User: What surface of the target does this minibinder cover?

Model: It covers a mostly helical face of a carrier domain-containing protein from Lentisphaerota, along with neighbouring loops. The patch is largely hydrophobic, with polar and charged residues around it. Every structure and binding effect here is computed, and none of these binders has been made or measured.

User: Here are the sequences.

Target: MENPTADQVKAWLLEEISAITGTDAKLIDPSHSLSQNGISSMGFVELLIGISREFKIELLNSELSASDVASIDAFAAKIARTGS

Starting binder: PRREEYIRLLKELAKNEQVREILEEFVEIAKENGVDEAFAEVGEKMADSGQPVFWDFFLDFLRDFFKEVAEEEEEEEDPNEIIIELLEEILEN

The best design so far is our template, and all changes are to the binder. What does Leu9→Val/Phe57→Ala/Phe61→Tyr do?

Model: It is predicted to weaken binding. Leu9, in the binder's first helix, spans target Met42, Val45, Glu46 and Ile49, whereas the shorter valine reaches only Ile49. In the fourth helix, Ala57 still meets target Phe44, but Tyr61 loses target Ser41. Reduced hydrophobic coverage is a plausible cause.

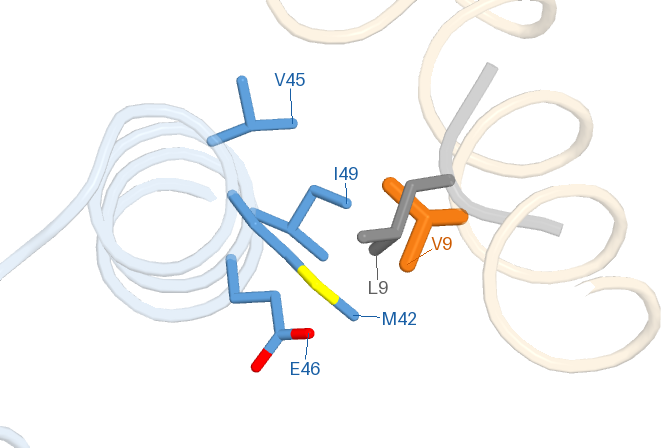
Leu9→Val beside target Met42, Val45, Glu46 and Ile49, with the old side chain gray, the new one orange and target residues blue. Throughout, dashed lines are the polar contacts of just the one model drawn; the description keeps to bonds found in a majority of the models.

User: And Tyr6→Val/Leu9→Ile/Phe61→Tyr?

Model: Predicted affinity decreases sharply. Tyr61 keeps the phenylalanine's partners, but Val6 nearly loses target Met42, and Ile9 retains only target Ile49. Isoleucine is as large as leucine but branches nearer the backbone, so shape may matter here.

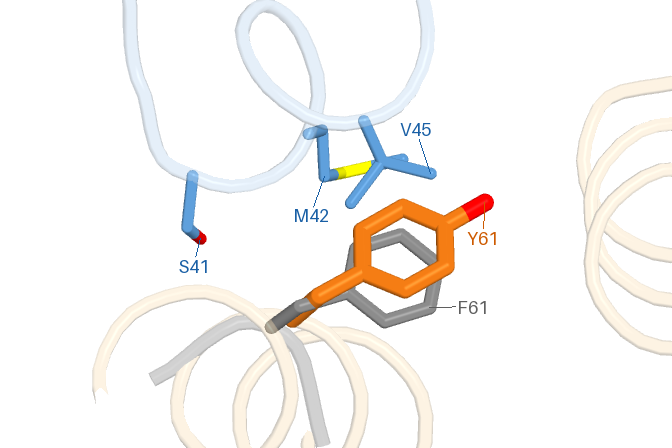
Phe61→Tyr beside target Ser41, Met42 and Val45.

User: What about Leu13→Glu/Phe57→Trp/Phe61→Trp?

Model: The modelled interaction gets much weaker. The binder cannot be placed reliably, so its new contacts are unknown. A charge replacing the leucine against target Val45 could be costly, as could two bulkier rings, but their effects cannot be separated.

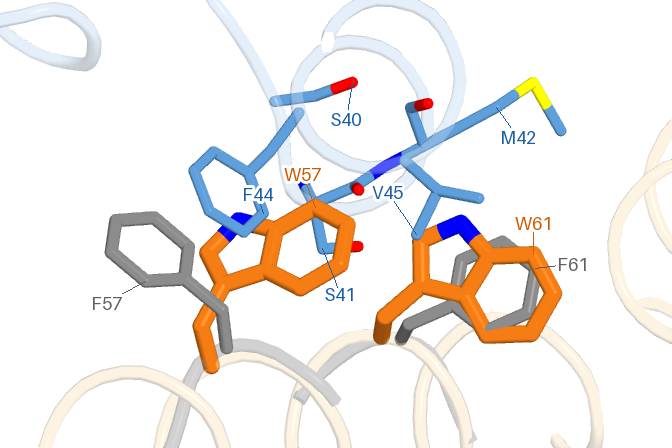
Phe57→Trp/Phe61→Trp laid onto the template's pose, near target Ser41, Met42, Phe44 and Val45.

User: How does Leu9→Tyr/Val53→Gln/Phe54→Tyr fare?

Model: This candidate is predicted to bind more weakly. Tyr9 preserves the leucine's contacts, and the losses lie elsewhere. In the fourth helix, Gln53 keeps target Val69 but leaves Leu64, Ser65 and Ala66, while Tyr54 keeps target Leu60 but leaves Phe44 and Leu48.

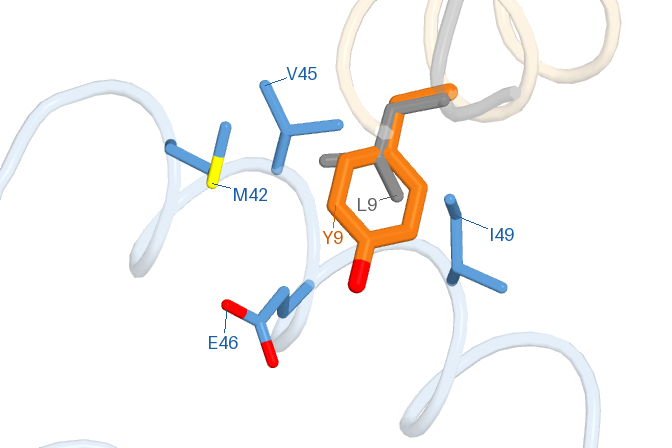
Leu9→Tyr beside target Met42, Val45, Glu46 and Ile49.

User: What happens with Gln18→Leu/Phe54→Tyr/Phe57→Val?

Model: Predicted affinity stays about level, so the template stands. Tyr54 trades target Phe44 and Leu48 for Leu59 and Leu64, hydrogen bonding to the Leu59 backbone. Val57 keeps target Phe44 and adds Ser41, while position 18 still only grazes target Leu60. Gains and losses may cancel.

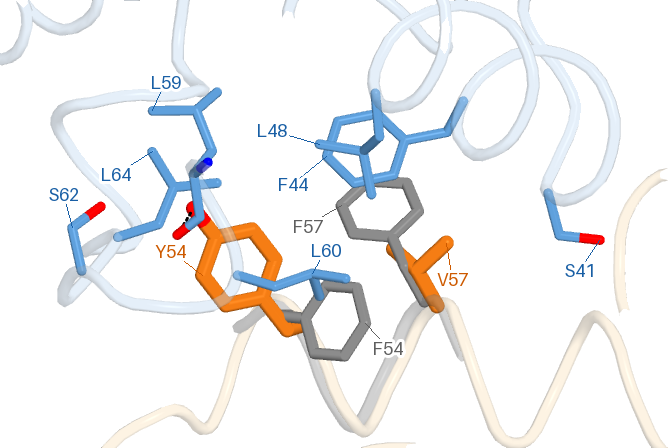
Phe54→Tyr/Phe57→Val among target Ser41, Phe44, Leu48, Leu59, Leu60 and Leu64.

User: And Tyr6→Gly/Gln51→Thr/Asp64→Ser?

Model: The modelled interaction gets weaker. Glycine has no side chain to cover target Met42. The binder's loop residue Gln51 hydrogen bonds to the backbone of target Leu60 and Ser62, and binder Asp64 to target Ser41. Their shorter replacements lose these bonds, probably for lack of reach.

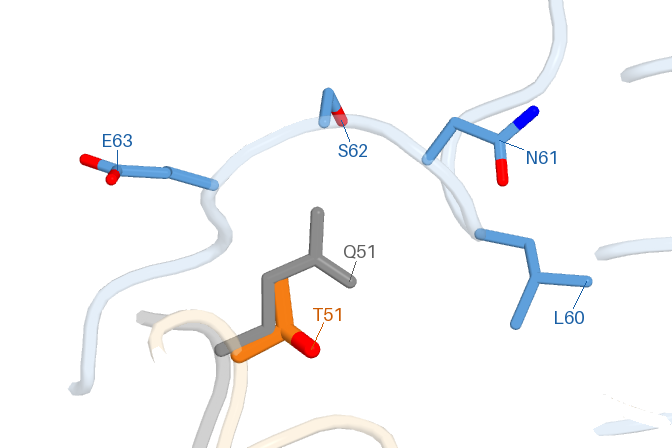
Gln51→Thr near target Leu60, Asn61, Ser62 and Glu63.

User: What does Glu5→Arg/Phe54→Leu do?

Model: It is predicted to strengthen binding, and becomes the template. Binder Glu5 sits close to target Glu46, like charge against like. Arginine forms a salt bridge there and still lies against target Met42. Leu54 keeps target Phe44 and Leu60, exchanging Leu48 for Leu64. Turning repulsion into attraction is the likelier explanation, though neither change appears alone.

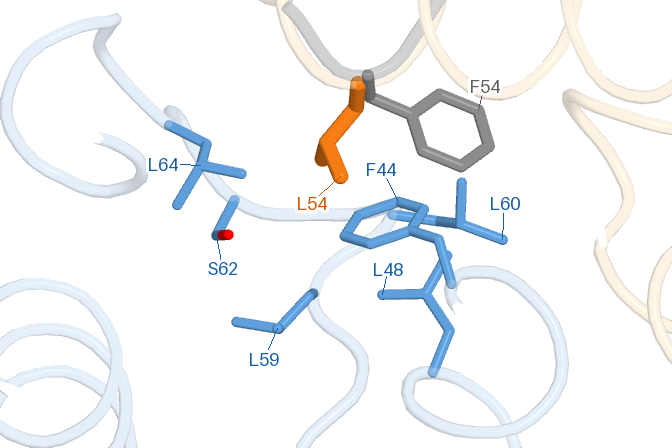
Phe54→Leu among target Phe44, Leu48, Leu60 and Leu64.

User: From there, what about Gln51→Ser/Leu54→Tyr/Phe57→Val?

Model: Predicted affinity decreases. Ser51 hydrogen bonds to the backbone of target Ser62 but loses the glutamine's contact with Glu63, and Val57 swaps target Val69 for Ser41. Yet Tyr54 adds target Leu48 and Leu59, including a backbone hydrogen bond, so the contacts do not clearly explain the decline.

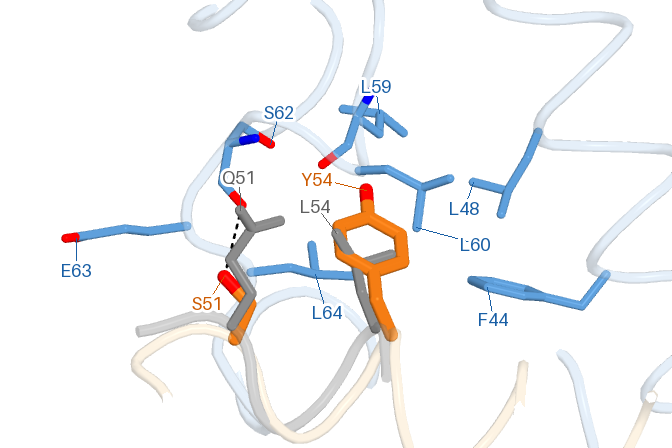
Leu54→Tyr/Gln51→Ser near target Phe44, Leu48, Leu59, Ser62 and Glu63.

User: And Pro1→Ser/Leu54→Ala/Phe57→Trp?

Model: This candidate is predicted to bind more tightly, and all three changes carry forward. Where Phe57 meets target Phe44 and Val69, tryptophan also reaches Leu34, Leu48, Leu64 and Phe75. Ala54 retains only target Leu60, and binder Trp55 gains a hydrogen bond to that residue's backbone. Position 1 has no lasting contact. Alanine may make room for the larger ring, which earlier fared badly alongside different changes.

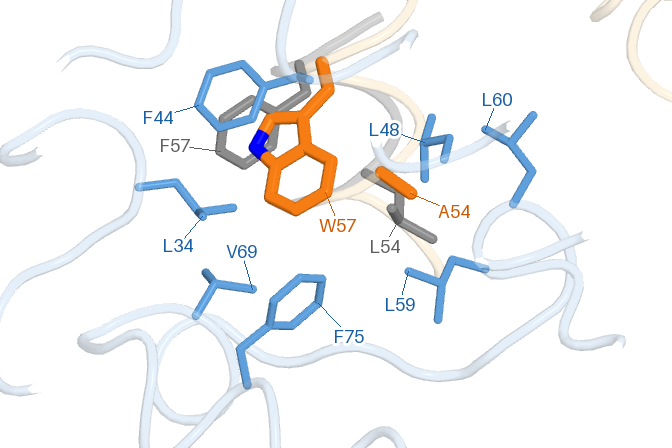
Phe57→Trp/Leu54→Ala among target Leu34, Phe44, Leu48, Leu60, Val69 and Phe75.

User: How does Arg2→Leu/Val19→Ile fare?

Model: It is predicted to weaken binding. Both positions go from glancing to firmer contact, Leu2 with target Met42 and Ile19, in the second helix, with target Leu60. However, binder Trp57 loses target Leu34, Leu48 and Leu64 while gaining Ser41, which may outweigh those additions.

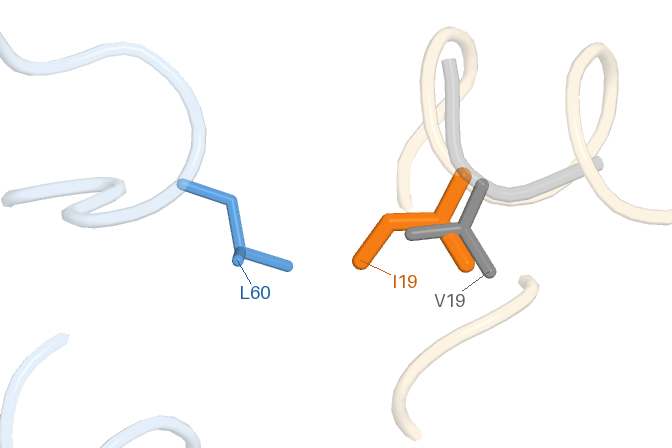
Val19→Ile beside target Leu60.

User: What about Leu9→Gln/Asp60→Ser/Asp64→Glu?

Model: Predicted affinity decreases steeply. Gln9 hydrogen bonds to target Glu46 and the Met42 backbone, but brings a polar amide against Val45 and Ile49, where shedding water is probably costly. Glu64 keeps the bond to target Ser41, which binder position 60 still only skims. Binder Trp57 again loses target Leu34, Leu48 and Leu64.

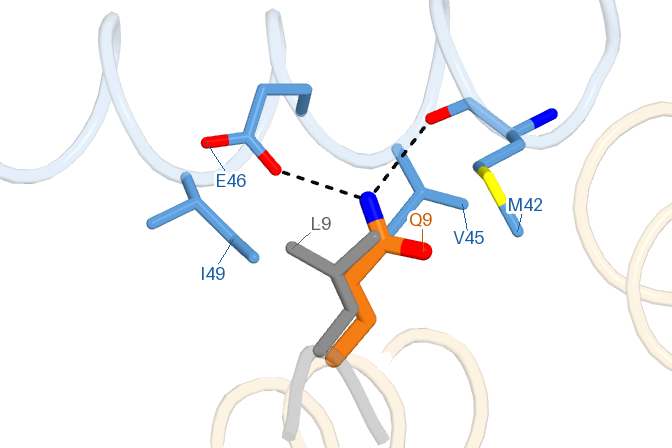
Leu9→Gln beside target Met42, Val45, Glu46 and Ile49.

User: And Arg2→Tyr/Glu12→Val/Val53→Met?

Model: This candidate is predicted to bind far more weakly. Tyr2 stays marginal at target Met42. Val12 still meets target Ile49, but removes a negative charge from the first helix. Met53 gains a backbone hydrogen bond with target Leu64 and loses Ser65, while binder Trp57 loses target Leu34, Leu64 and Phe75. The longer methionine may disturb the tryptophan's fit.

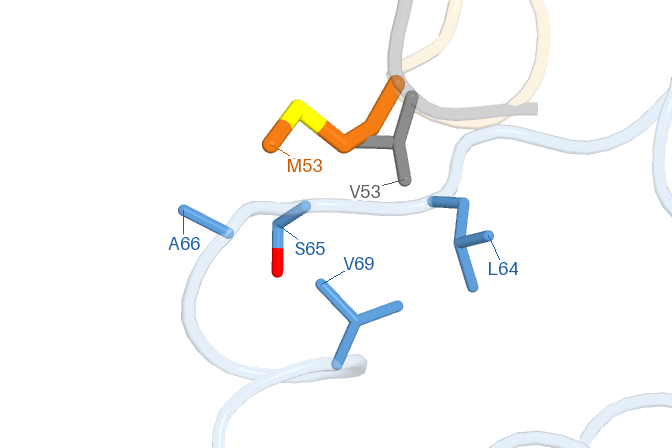
Val53→Met near target Leu64, Ser65, Ala66 and Val69.

User: What happens with Leu9→Arg/Asn16→Leu/Phe61→Glu?

Model: The modelled interaction gets much weaker, and the binder adopts a different pose. Arg9 retains only target Met42. Glu61 hydrogen bonds to target Ser41 but abandons Met42 and Val45. Position 16, in a loop, moves from near target Asn61 to Glu46 and Ile49. Charging two hydrophobic anchors probably undermines the original arrangement.

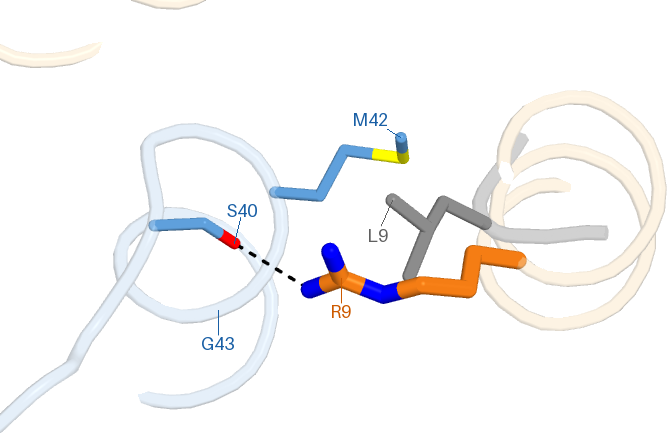
Leu9→Arg near target Ser40, Met42 and Gly43, with the old binder laid onto the new pose.

User: And Arg2→Gln/Phe58→Asp?

Model: Predicted affinity decreases greatly. Position 2 remains peripheral. Binder Phe58 only brushes target Leu60, whereas aspartate hydrogen bonds to target Asn61. The pose shifts, with binder Val53 leaving target Leu64 and Ser65, and binder Ala54 leaving Leu60. Perhaps the phenylalanine supports the binder's own fold.

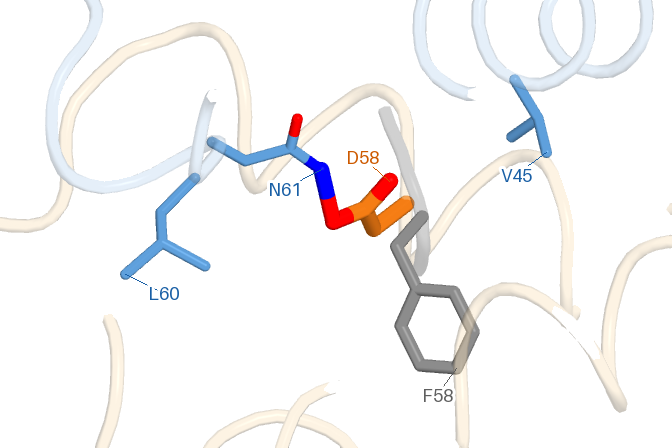
Phe58→Asp near target Val45, Leu60 and Asn61.

User: What does Leu13→Met/Gln51→Asn/Asp56→Gly do?

Model: It is predicted to strengthen binding, making this the template. Flexible Met13 keeps the leucine's partners, target Val45 and Ile49, and extends to Leu48 and Leu60. Gln51 makes only faint contact by now, whereas Asn51 hydrogen bonds to the backbone of target Leu59 and Ser62 and touches Leu64. Either could contribute, while position 56 has no stable contact before or after. Binder Trp57 now lies against target Ser35, Ile39, Ser40, Ser41 and Phe44.

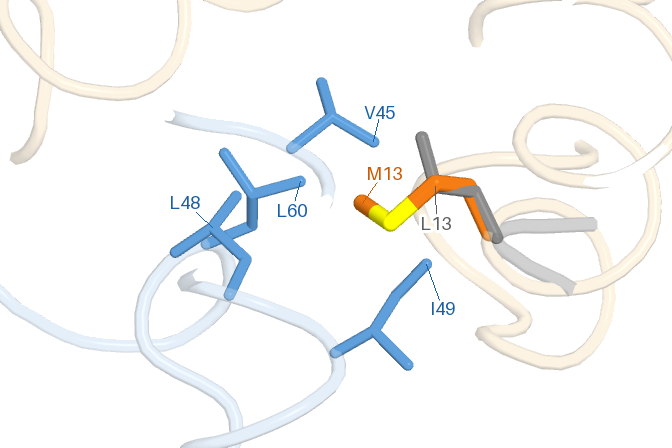
Leu13→Met among target Val45, Leu48, Ile49 and Leu60.

User: How does Leu23→Gln/Trp55→Leu/Trp57→Lys fare?

Model: The modelled interaction gets far weaker. Leu55 loses the tryptophan's hydrogen bond to the target Leu60 backbone and most of its contact there. Lys57 meets target Phe44 and Val69 but gives up Ser35, Ile39, Ser40 and Ser41. Losing both broad rings is the likely cost, though position 23, with no steady target contact, could affect folding.

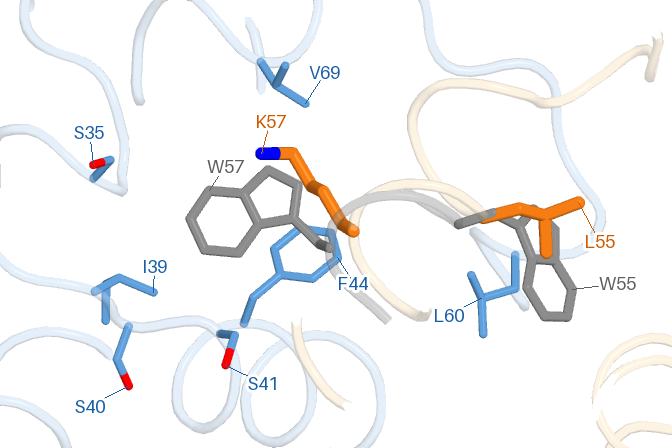
Trp57→Lys/Trp55→Leu near target Ser35, Ile39, Ser41, Phe44, Leu60 and Val69.

User: Which design comes out best overall?

Model: The one carrying Pro1→Ser/Glu5→Arg/Leu13→Met/Gln51→Asn/Phe54→Ala/Asp56→Gly/Phe57→Trp. It is predicted to bind far more tightly than the start, with a confidently modelled interface.

Final binder: SRRERYIRLLKEMAKNEQVREILEEFVEIAKENGVDEAFAEVGEKMADSGNPVAWGWFLDFLRDFFKEVAEEEEEEEDPNEIIIELLEEILEN

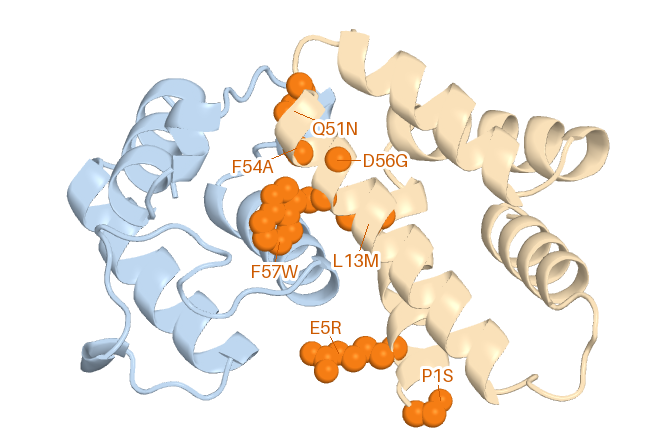
The final complex, with the target pale blue, the binder pale orange and side chains that differ from the start as orange spheres.

User: So what does this target want from a binder?

Model: The predictions favor hydrophobic coverage of target Met42, Val45, Leu48 and Ile49, supplied by binder Tyr6, Leu9, Met13 and Phe61. Beside target Phe44, they favor a large ring at binder position 57 paired with a small residue at 54, with Val53 and Trp55 nearby.

Around these, they favor complementary charges: binder Arg5 opposite target Glu46, and binder Glu12, which forms a salt bridge with target Arg53 in the final model. Binder Asn51 and Trp55 hydrogen bond to the target backbone between Leu59 and Ser62, binder Asn16 to target Asn61, and binder Asp64 to target Ser41.

They disfavor charges at binder positions 9, 13, 57, 58 and 61, replacing Leu9, trimming Tyr6, and extra contacts that come at the expense of Trp57's fit. Because every candidate combines changes, these preferences for individual positions remain inferences.